Reshaping a nanobody against a bacterial killer protein

A glutamine on a helix of the target, the bacterial plasmid maintenance system killer protein, lay where two loops of the starting nanobody met. Around it were charged helical residues and a few hydrophobic patches. All structures and binding outcomes described here were computed, not measured.

The target sequence: MIENFKDRRLKRLYERADRSKIQADLVDKVERILARLEQALVIEDMDLPGYRLHSLKGDLKGFWSVSISGNWRVIFRFENGKARDVEMIDYH

The starting nanobody, numbered sequentially rather than by an antibody scheme: EVQLLESGGGEVQPGGSLRLSCAASGFTFSTVAMSWYRQAPGKQREWVSVISRRGFIDYAESVKGRFTISRDNAKNTLYLQMSSLRAEDTAVYYCARTYLPSDSRRGRSWGQGTLVTVKP

Folding the sequences together gives this model.
Amino acid sequence: MIENFKDRRLKRLYERADRSKIQADLVDKVERILARLEQALVIEDMDLPGYRLHSLKGDLKGFWSVSISGNWRVIFRFENGKARDVEMIDYH
Amino acid sequence: EVQLLESGGGEVQPGGSLRLSCAASGFTFSTVAMSWYRQAPGKQREWVSVISRRGFIDYAESVKGRFTISRDNAKNTLYLQMSSLRAEDTAVYYCARTYLPSDSRRGRSWGQGTLVTVKP
């Protein structure tokens, strides 16, 4: 379940179906990731081919990352079946 | 009480089609993500597809392009249209609802399942 978004673009997409704030070539994959994240019970539910699930370090310690395309990621905290602080980032 | 009732299973030849339905009651259907899982004999239950409350959809790679999930919030019903069926699709198919925070339970709610058999 998704509890909150840190990213206003993702919040508008998820709550209002507003695709206009996300690049056209990314938005379909973002929607798929959000659908999977909404029903995830354990973090391993996000371990799908092409997602490249991994935990982040440093300033983003405590976050998980899944791939959208190129360097673009969806990042989130995950505990007890709940995703928090969901954000998309261009990560190098 | 949450109830999920799957139907539409049966026997089919390879390449055939079936449409599964899941009638839901005991919760506000339109506010939760719904999913399909399946369990083949001797295997663990595996995820098949999800549809979010907003209609965002994803599929397991093994069924992508062959299965279509949909929901009808007015009828509280989840669907799975299956086509180009293969022997490896033989399984009991389960409708699932994600847990709600107010439910205090930690699991998905499951239906009893409907058997799909694709003959060799």
């Amino acid at each position: 379940m998704i509890e909150n978004f840190k990213d206003r673009r993702l919040k508008r997409l998820y709550e209002r179906a507003d695709r206009s704030k996300i690049q056209a070539d990314l938005v379909d994959k973002v929607e798929r990731i959000l659908a999977r994240l909404e029903q995830a019970l354990v973090i391993e539910d996000m371990d799908l081919p092409g997602y490249r699930l991994h935990s982040l370090k440093g300033d983003l310690k405590g976050f998980w990352s899944v791939s959208i395309s190129g360097n673009w990621r969806v990042i989130f905290r995950f505990e007890n079946g709940k995703a928090r602080d969901v954000e998309m980032i261009d990560y190098h | 009480e949450v109830q999920l009732l799957e139907s539409g299973g049966g026997e089919v030849q390879p390449g055939g089609s079936l449409r599964l339905s899941c009638a839901a009651s005991g919760f506000t259907f339109s506010t939760v993500a719904m999913s399909w899982y399946r369990q083949a004999p001797g295997k663990q239950r595996e995820w098949v597809s999800v549809i979010s409350r907003r209609g965002f959809i994803d599929y397991a790679e093994s069924v992508k392009g062959r299965f279509t999930i949909s929901r009808d919030n007015a009828k509280n019903t989840l669907y799975l249209q299956m086509s180009s069926l293969r022997a490896e699709d033989t399984a009991v198919y389960y409708c699932a609802r994600t847990y709600l925070p107010s439910d205090s339970r930690r699991g998905r709610s499951w239906g009893q399942g409907t058997l799909v058999t694709v003959k060799p």

That glutamine was Q39. The binder's CDR2 loop lay along target residues E31 to Q39 and reached across to Y14, while CDR3 covered Q39, L41, D45 and M1. Each round altered the best design so far, called the baseline.

Round 1 made L100M and R106G in CDR3, and predicted binding was improved. L100 had had no steady partner, whereas methionine rested against target M1 and K82. Position 106 only grazed target L41 before and after. Binder T98 gained a hydrogen bond to the target's Q39 backbone, though neighbouring residues lost some packing. Methionine's reach plausibly helped, but neither substitution was tested alone. Both were kept.

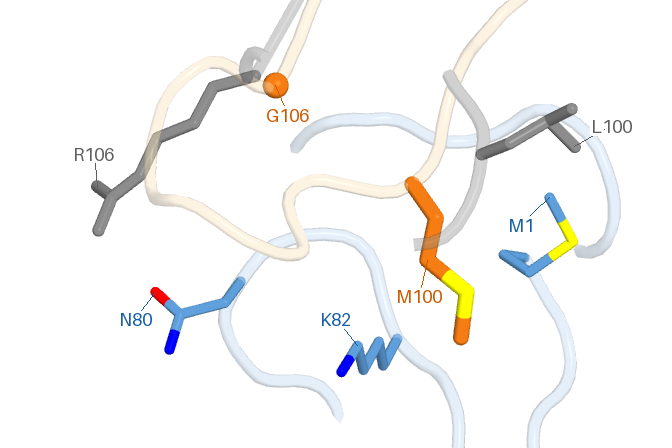
L100M and R106G by target M1, N80 and K82, with old side chains gray, new ones orange and target residues blue. Here and below, any dashes link polar atoms that lie close in one sampled model; the text goes by what most predictions agree on, which may be fewer bonds.

Round 2 combined A33K in CDR1 with R54K and I57V in CDR2, and was predicted to weaken binding greatly. A33 had sat against target E38, R54 had hydrogen-bonded to the target's Y14 backbone, and I57 had made little contact. The variant could not be placed reliably, so its contacts were unknown. Lysine may have been too long for alanine's space, despite the nearby negative charge.

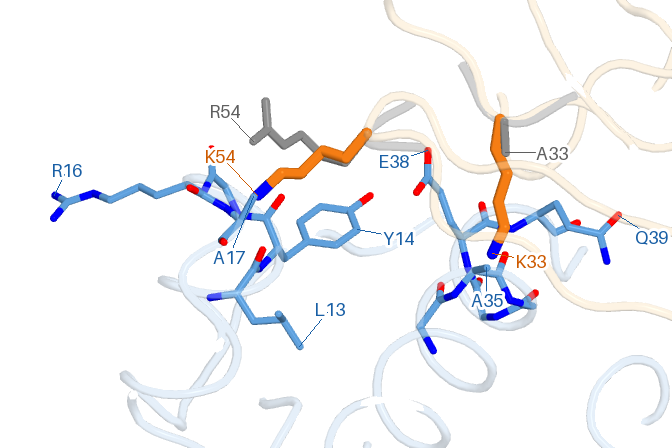
A33K and R54K overlaid on the baseline pose, near target Y14, E15 and E38.

Round 3 tried S52N alone, and predicted binding fell sharply. This CDR2 serine had fitted against target A35, and with asparagine no dependable pose emerged. Even a modestly larger side chain may crowd the helix here.

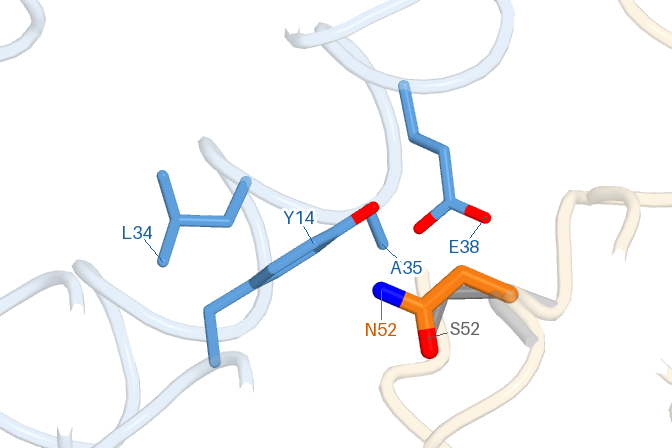
S52N overlaid on the baseline pose, near target L34, A35 and E38.

In round 4, F56Y with G107A was expected to hurt badly. CDR2's F56 had nestled among target L13, Y14, E31, L34 and A35, while CDR3's G107 only brushed L41. The variant's placement was uncertain, but burying a hydroxyl in that largely hydrophobic patch could be costly.

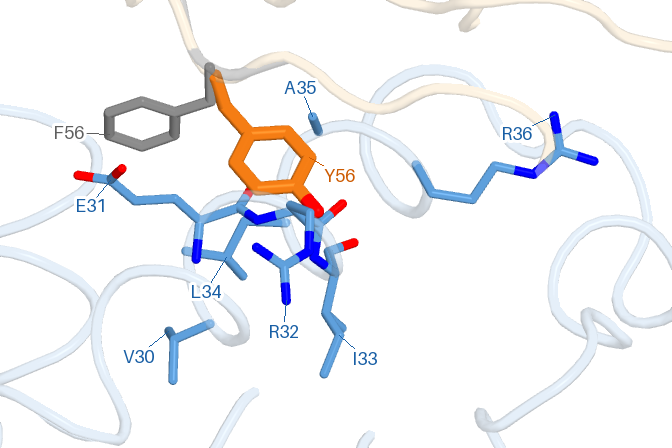
F56Y overlaid on the baseline pose, near target E31, L34 and A35.

Round 5 paired R54Y with G107H, and the modelled interface deteriorated severely. No convincing complex remained. Tyrosine may have failed to reproduce arginine's bond to the target's Y14 backbone, or CDR3 may have needed glycine's flexibility.

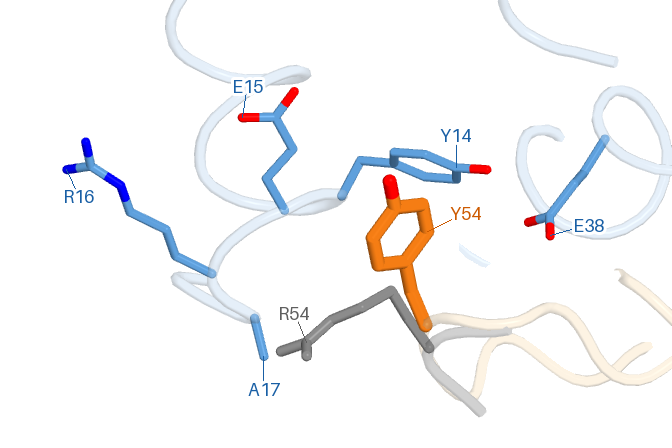
R54Y overlaid on the baseline pose, near target Y14 and E15.

Round 6 made the single substitution R108N, which greatly reduced predicted binding. The CDR3 arginine had hydrogen-bonded to the target's Q39 backbone and formed a salt bridge with D45. Short, neutral asparagine could probably replace neither link, and the variant had no trustworthy pose.

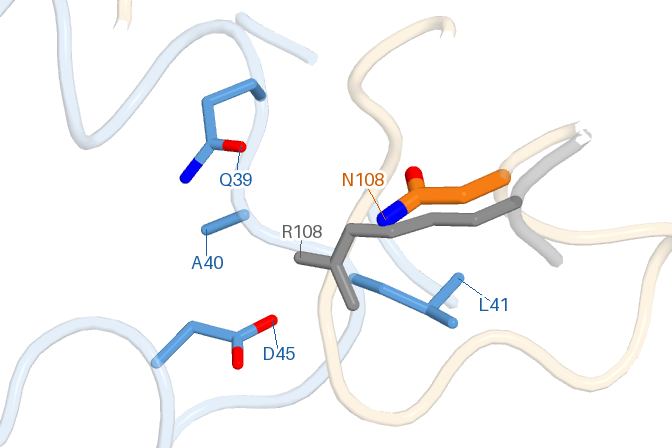
R108N overlaid on the baseline pose, near target Q39, L41 and D45.

In round 7, V50Y and F56Y together were predicted to weaken binding severely. V50 in CDR2 had lain against target A35 and Q39, where a tyrosine ring might not fit. With no reliable structure, that possibility could not be separated from the effect of the added hydroxyl at binder position 56.

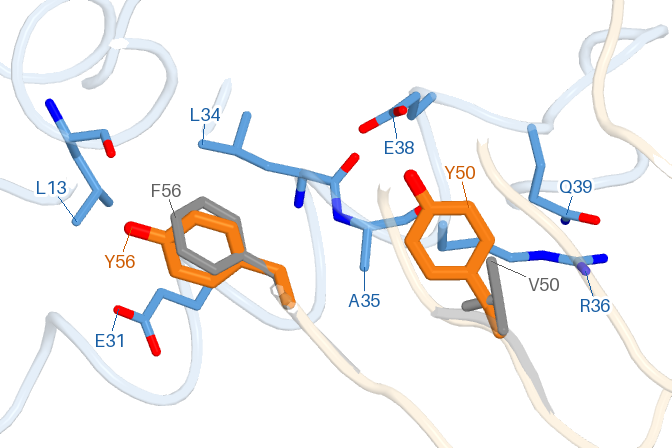
V50Y and F56Y overlaid on the baseline pose, near target L13, A35 and Q39.

Round 8 tested T98L in CDR3, and predicted binding was reduced. Leucine kept threonine's contact with target Q39 and added L41, but lost the hydrogen bond to the Q39 backbone. Either that loss or leucine's greater bulk could have been responsible. The round 1 design remained the baseline.

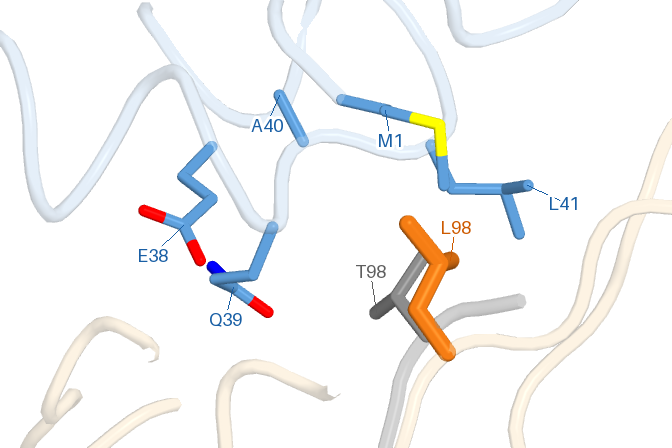
T98L beside target Q39 and L41.

Round 9 tried M100V, and the modelled interface improved. Valine retained methionine's contacts with target M1 and K82 and added G81. A compact, branched side chain may sit more snugly there, with less flexibility to lose on binding. V100 entered the baseline.

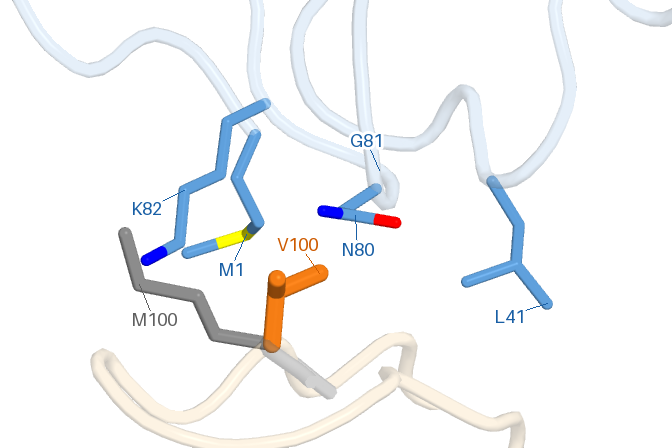
M100V beside target M1, G81 and K82.

Round 10 brought V32T and R108M, with a large drop in predicted binding. CDR1's V32 had scarcely reached target E38, whereas R108 had engaged target Q39, L41 and D45. The variant found no clear pose. Methionine cannot supply arginine's polar links, making it the likelier cause.

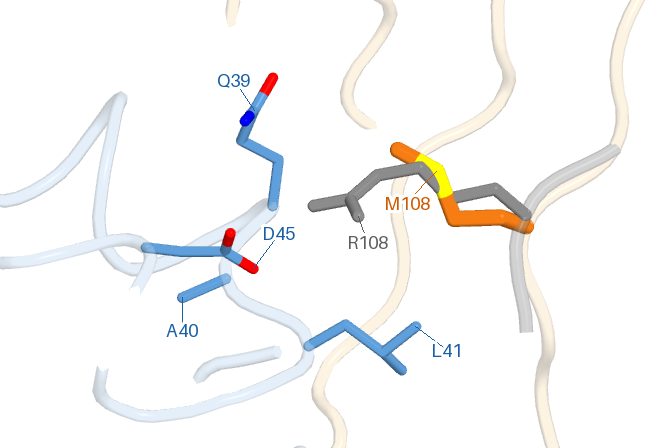
R108M overlaid on the baseline pose, near target Q39, L41 and D45.

Round 11 combined S35Q, V100K and R108M, a set expected to hurt greatly. CDR1's S35 had hydrogen-bonded to target Q39. Besides altering that residue and removing the arginine, the variant put a positive charge where V100 had touched target K82, inviting repulsion. No dependable complex was available to distinguish these effects.

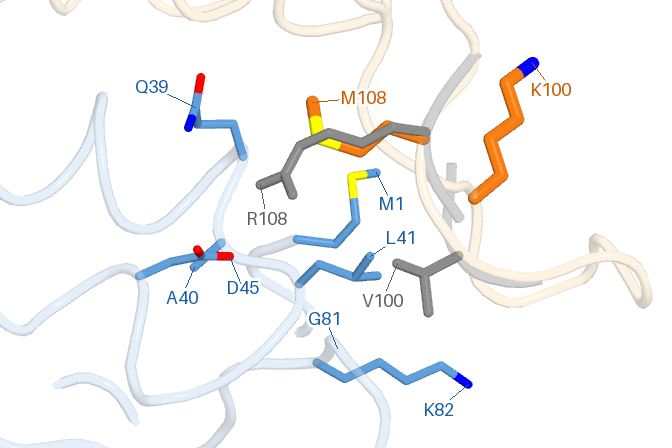
V100K and R108M overlaid on the baseline pose, near target M1, D45 and K82.

Round 12 combined S35Q, T98V and S104G, a set predicted to strengthen binding. Binder Q35 and V98 both packed against target Q39 without their predecessors' hydrogen bonds, and V98 kept contact with L41. CDR3 position 104 had no steady partner either way. Elsewhere, binder W47, R54 and D58 gained packing with target Q39, Y14 and R36, respectively. Binder A33 and Y37 lost hydrogen bonds, and W47 left target L48.

Better fit may have outweighed the lost bonds, though no single substitution could be credited. Valine is close to threonine in shape, which suggests that leucine's shape was part of the trouble in round 8. All three substitutions were carried forward.

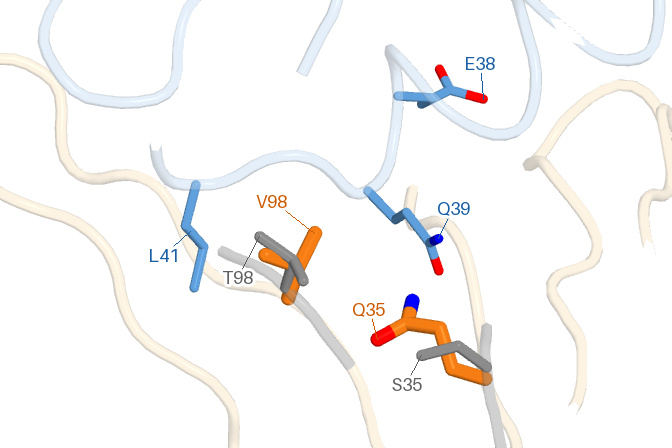
T98V and S35Q beside target E38, Q39 and L41.

In round 13, Q35S, R54T and D58L sharply reduced predicted binding. Binder Q35 had touched target Q39, R54 had bonded to the backbone of target Y14 and E15, and CDR2's D58 had lain against target R32 and R36, forming a salt bridge with the latter. The new pose was unresolved. Losing arginine's reach or aspartate's complementary charge could each explain the result.

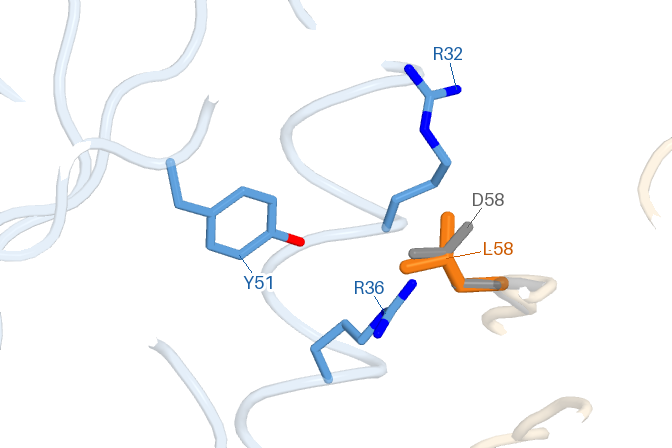
D58L overlaid on the baseline pose, near target R32, R36 and Y51.

Round 14 put R54W, I57N and D58Y into CDR2, and the modelled interface deteriorated drastically. I57 had only skimmed the target helix, so suspicion fell more on the aromatic replacements, which were poorly suited to recreate the backbone bonds and salt bridge. No reliable pose was found to confirm this.

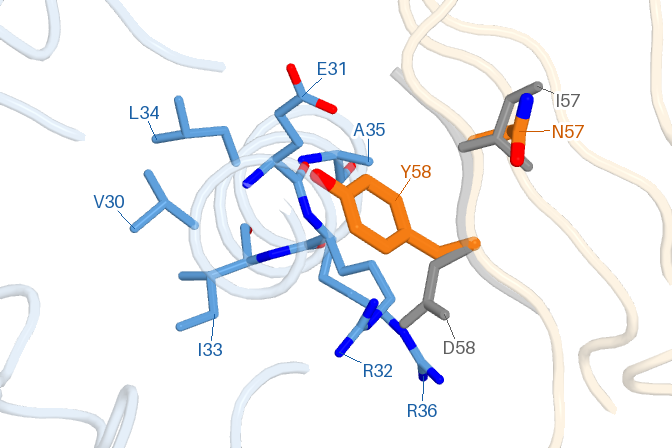
D58Y and I57N overlaid on the baseline pose, near target R32, A35 and R36.

Round 15 tried R54E, Y59W and Y99L, and predicted binding was much reduced. The backbone of CDR2's Y59 had bonded to target R36, while CDR3's Y99 had hardly met L41. The variant could not be positioned with confidence. Glutamate at binder position 54 may have been repelled by target E15.

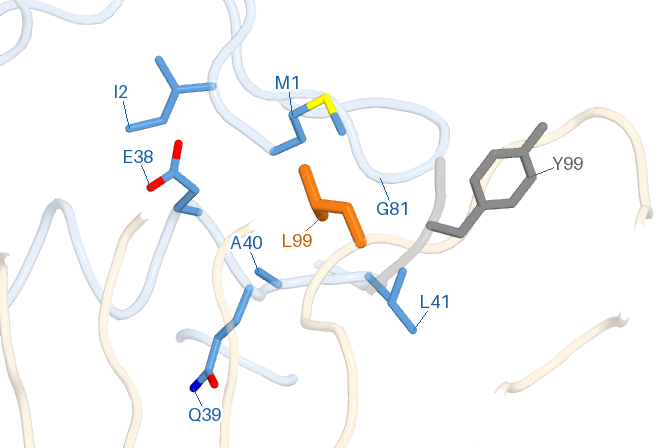
Y99L overlaid on the baseline pose, near target M1, Q39 and L41.

In round 16, S52F with F56I was expected to hurt severely. The pair put a large ring where serine had lightly touched target A35 and E38, and removed the ring resting on target L13, Y14, E31 and L34. Crowding at one spot and a gap at the other were plausible, though no firm pose emerged.

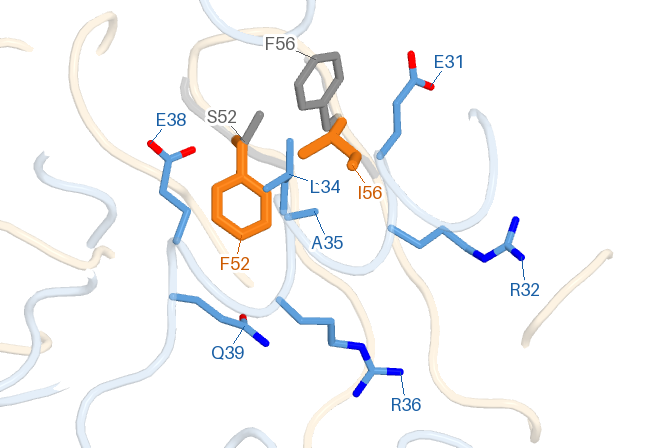
S52F and F56I overlaid on the baseline pose, near target E31, L34 and A35.

Round 17 joined Y59R to R108Y and was predicted to weaken binding greatly. Binder position 59 lost its backbone bond to target R36. Y108 still lay against target L41 but lacked arginine's bond to the Q39 backbone. Binder W47 and R53 also lost contacts, and new ones from A33 and S52 apparently did not compensate.

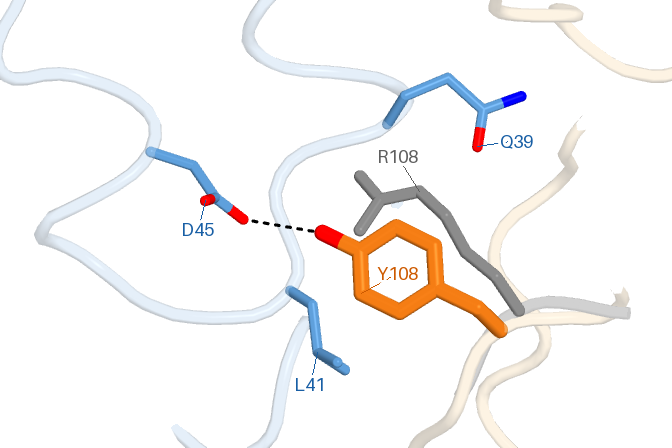
R108Y beside target Q39, L41 and D45.

Round 18 tested R108Y alone, and predicted binding dropped steeply. Packing with target L41 survived, but the Q39 backbone bond disappeared. Binder Y59 lost its bond to target R36 and W47 its packing with Q39, although F56 gained contact with A35. Hydrophobic contact alone seemed insufficient at position 108.

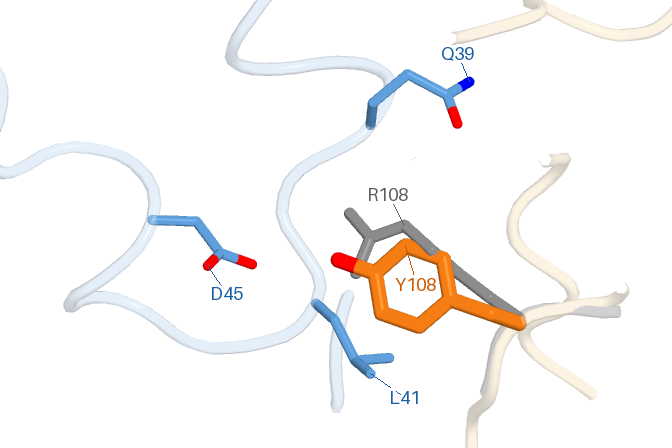
R108Y as a lone substitution, beside target Q39, L41 and D45.

The best design came from round 12, with predicted binding greatly improved over the start and a confidently modelled interface. It carried S35Q, T98V, L100V, S104G and R106G.

Its sequence: EVQLLESGGGEVQPGGSLRLSCAASGFTFSTVAMQWYRQAPGKQREWVSVISRRGFIDYAESVKGRFTISRDNAKNTLYLQMSSLRAEDTAVYYCARVYVPSDGRGGRSWGQGTLVTVKP

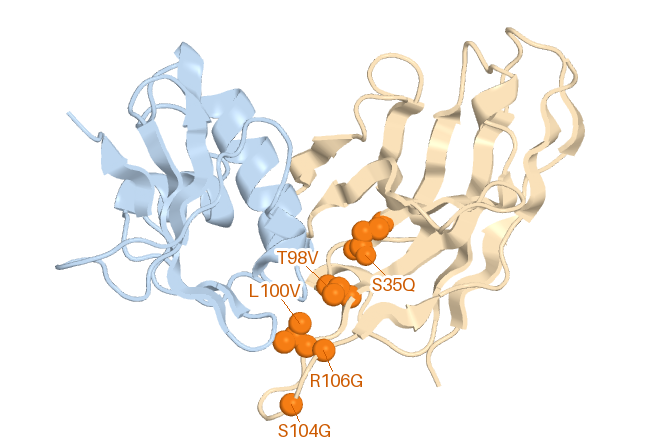
The final complex, with the target pale blue, the binder pale orange and side chains that differ from the start as orange spheres.

Against this target, the predictions favored close packing around Q39, supplied by binder Q35, W47, V50 and V98, and a compact hydrophobic residue at position 100 against target M1, G81 and K82. They also favored arginine at 108, reaching the target's Q39 backbone. In CDR2, the preferred pattern was a small serine at 52, arginine at 54 for the backbone of target Y14 and E15, phenylalanine at 56 for the hydrophobic patch, and aspartate at 58 facing target R32 and R36. Support for those last three came only from combined substitutions.

The clearest things to avoid, by these predictions, were replacing R108, enlarging S52 and putting leucine at 98. More tentatively, they argued against bulk at binder positions 33 and 50, and against introducing like charges beside target E15 or K82.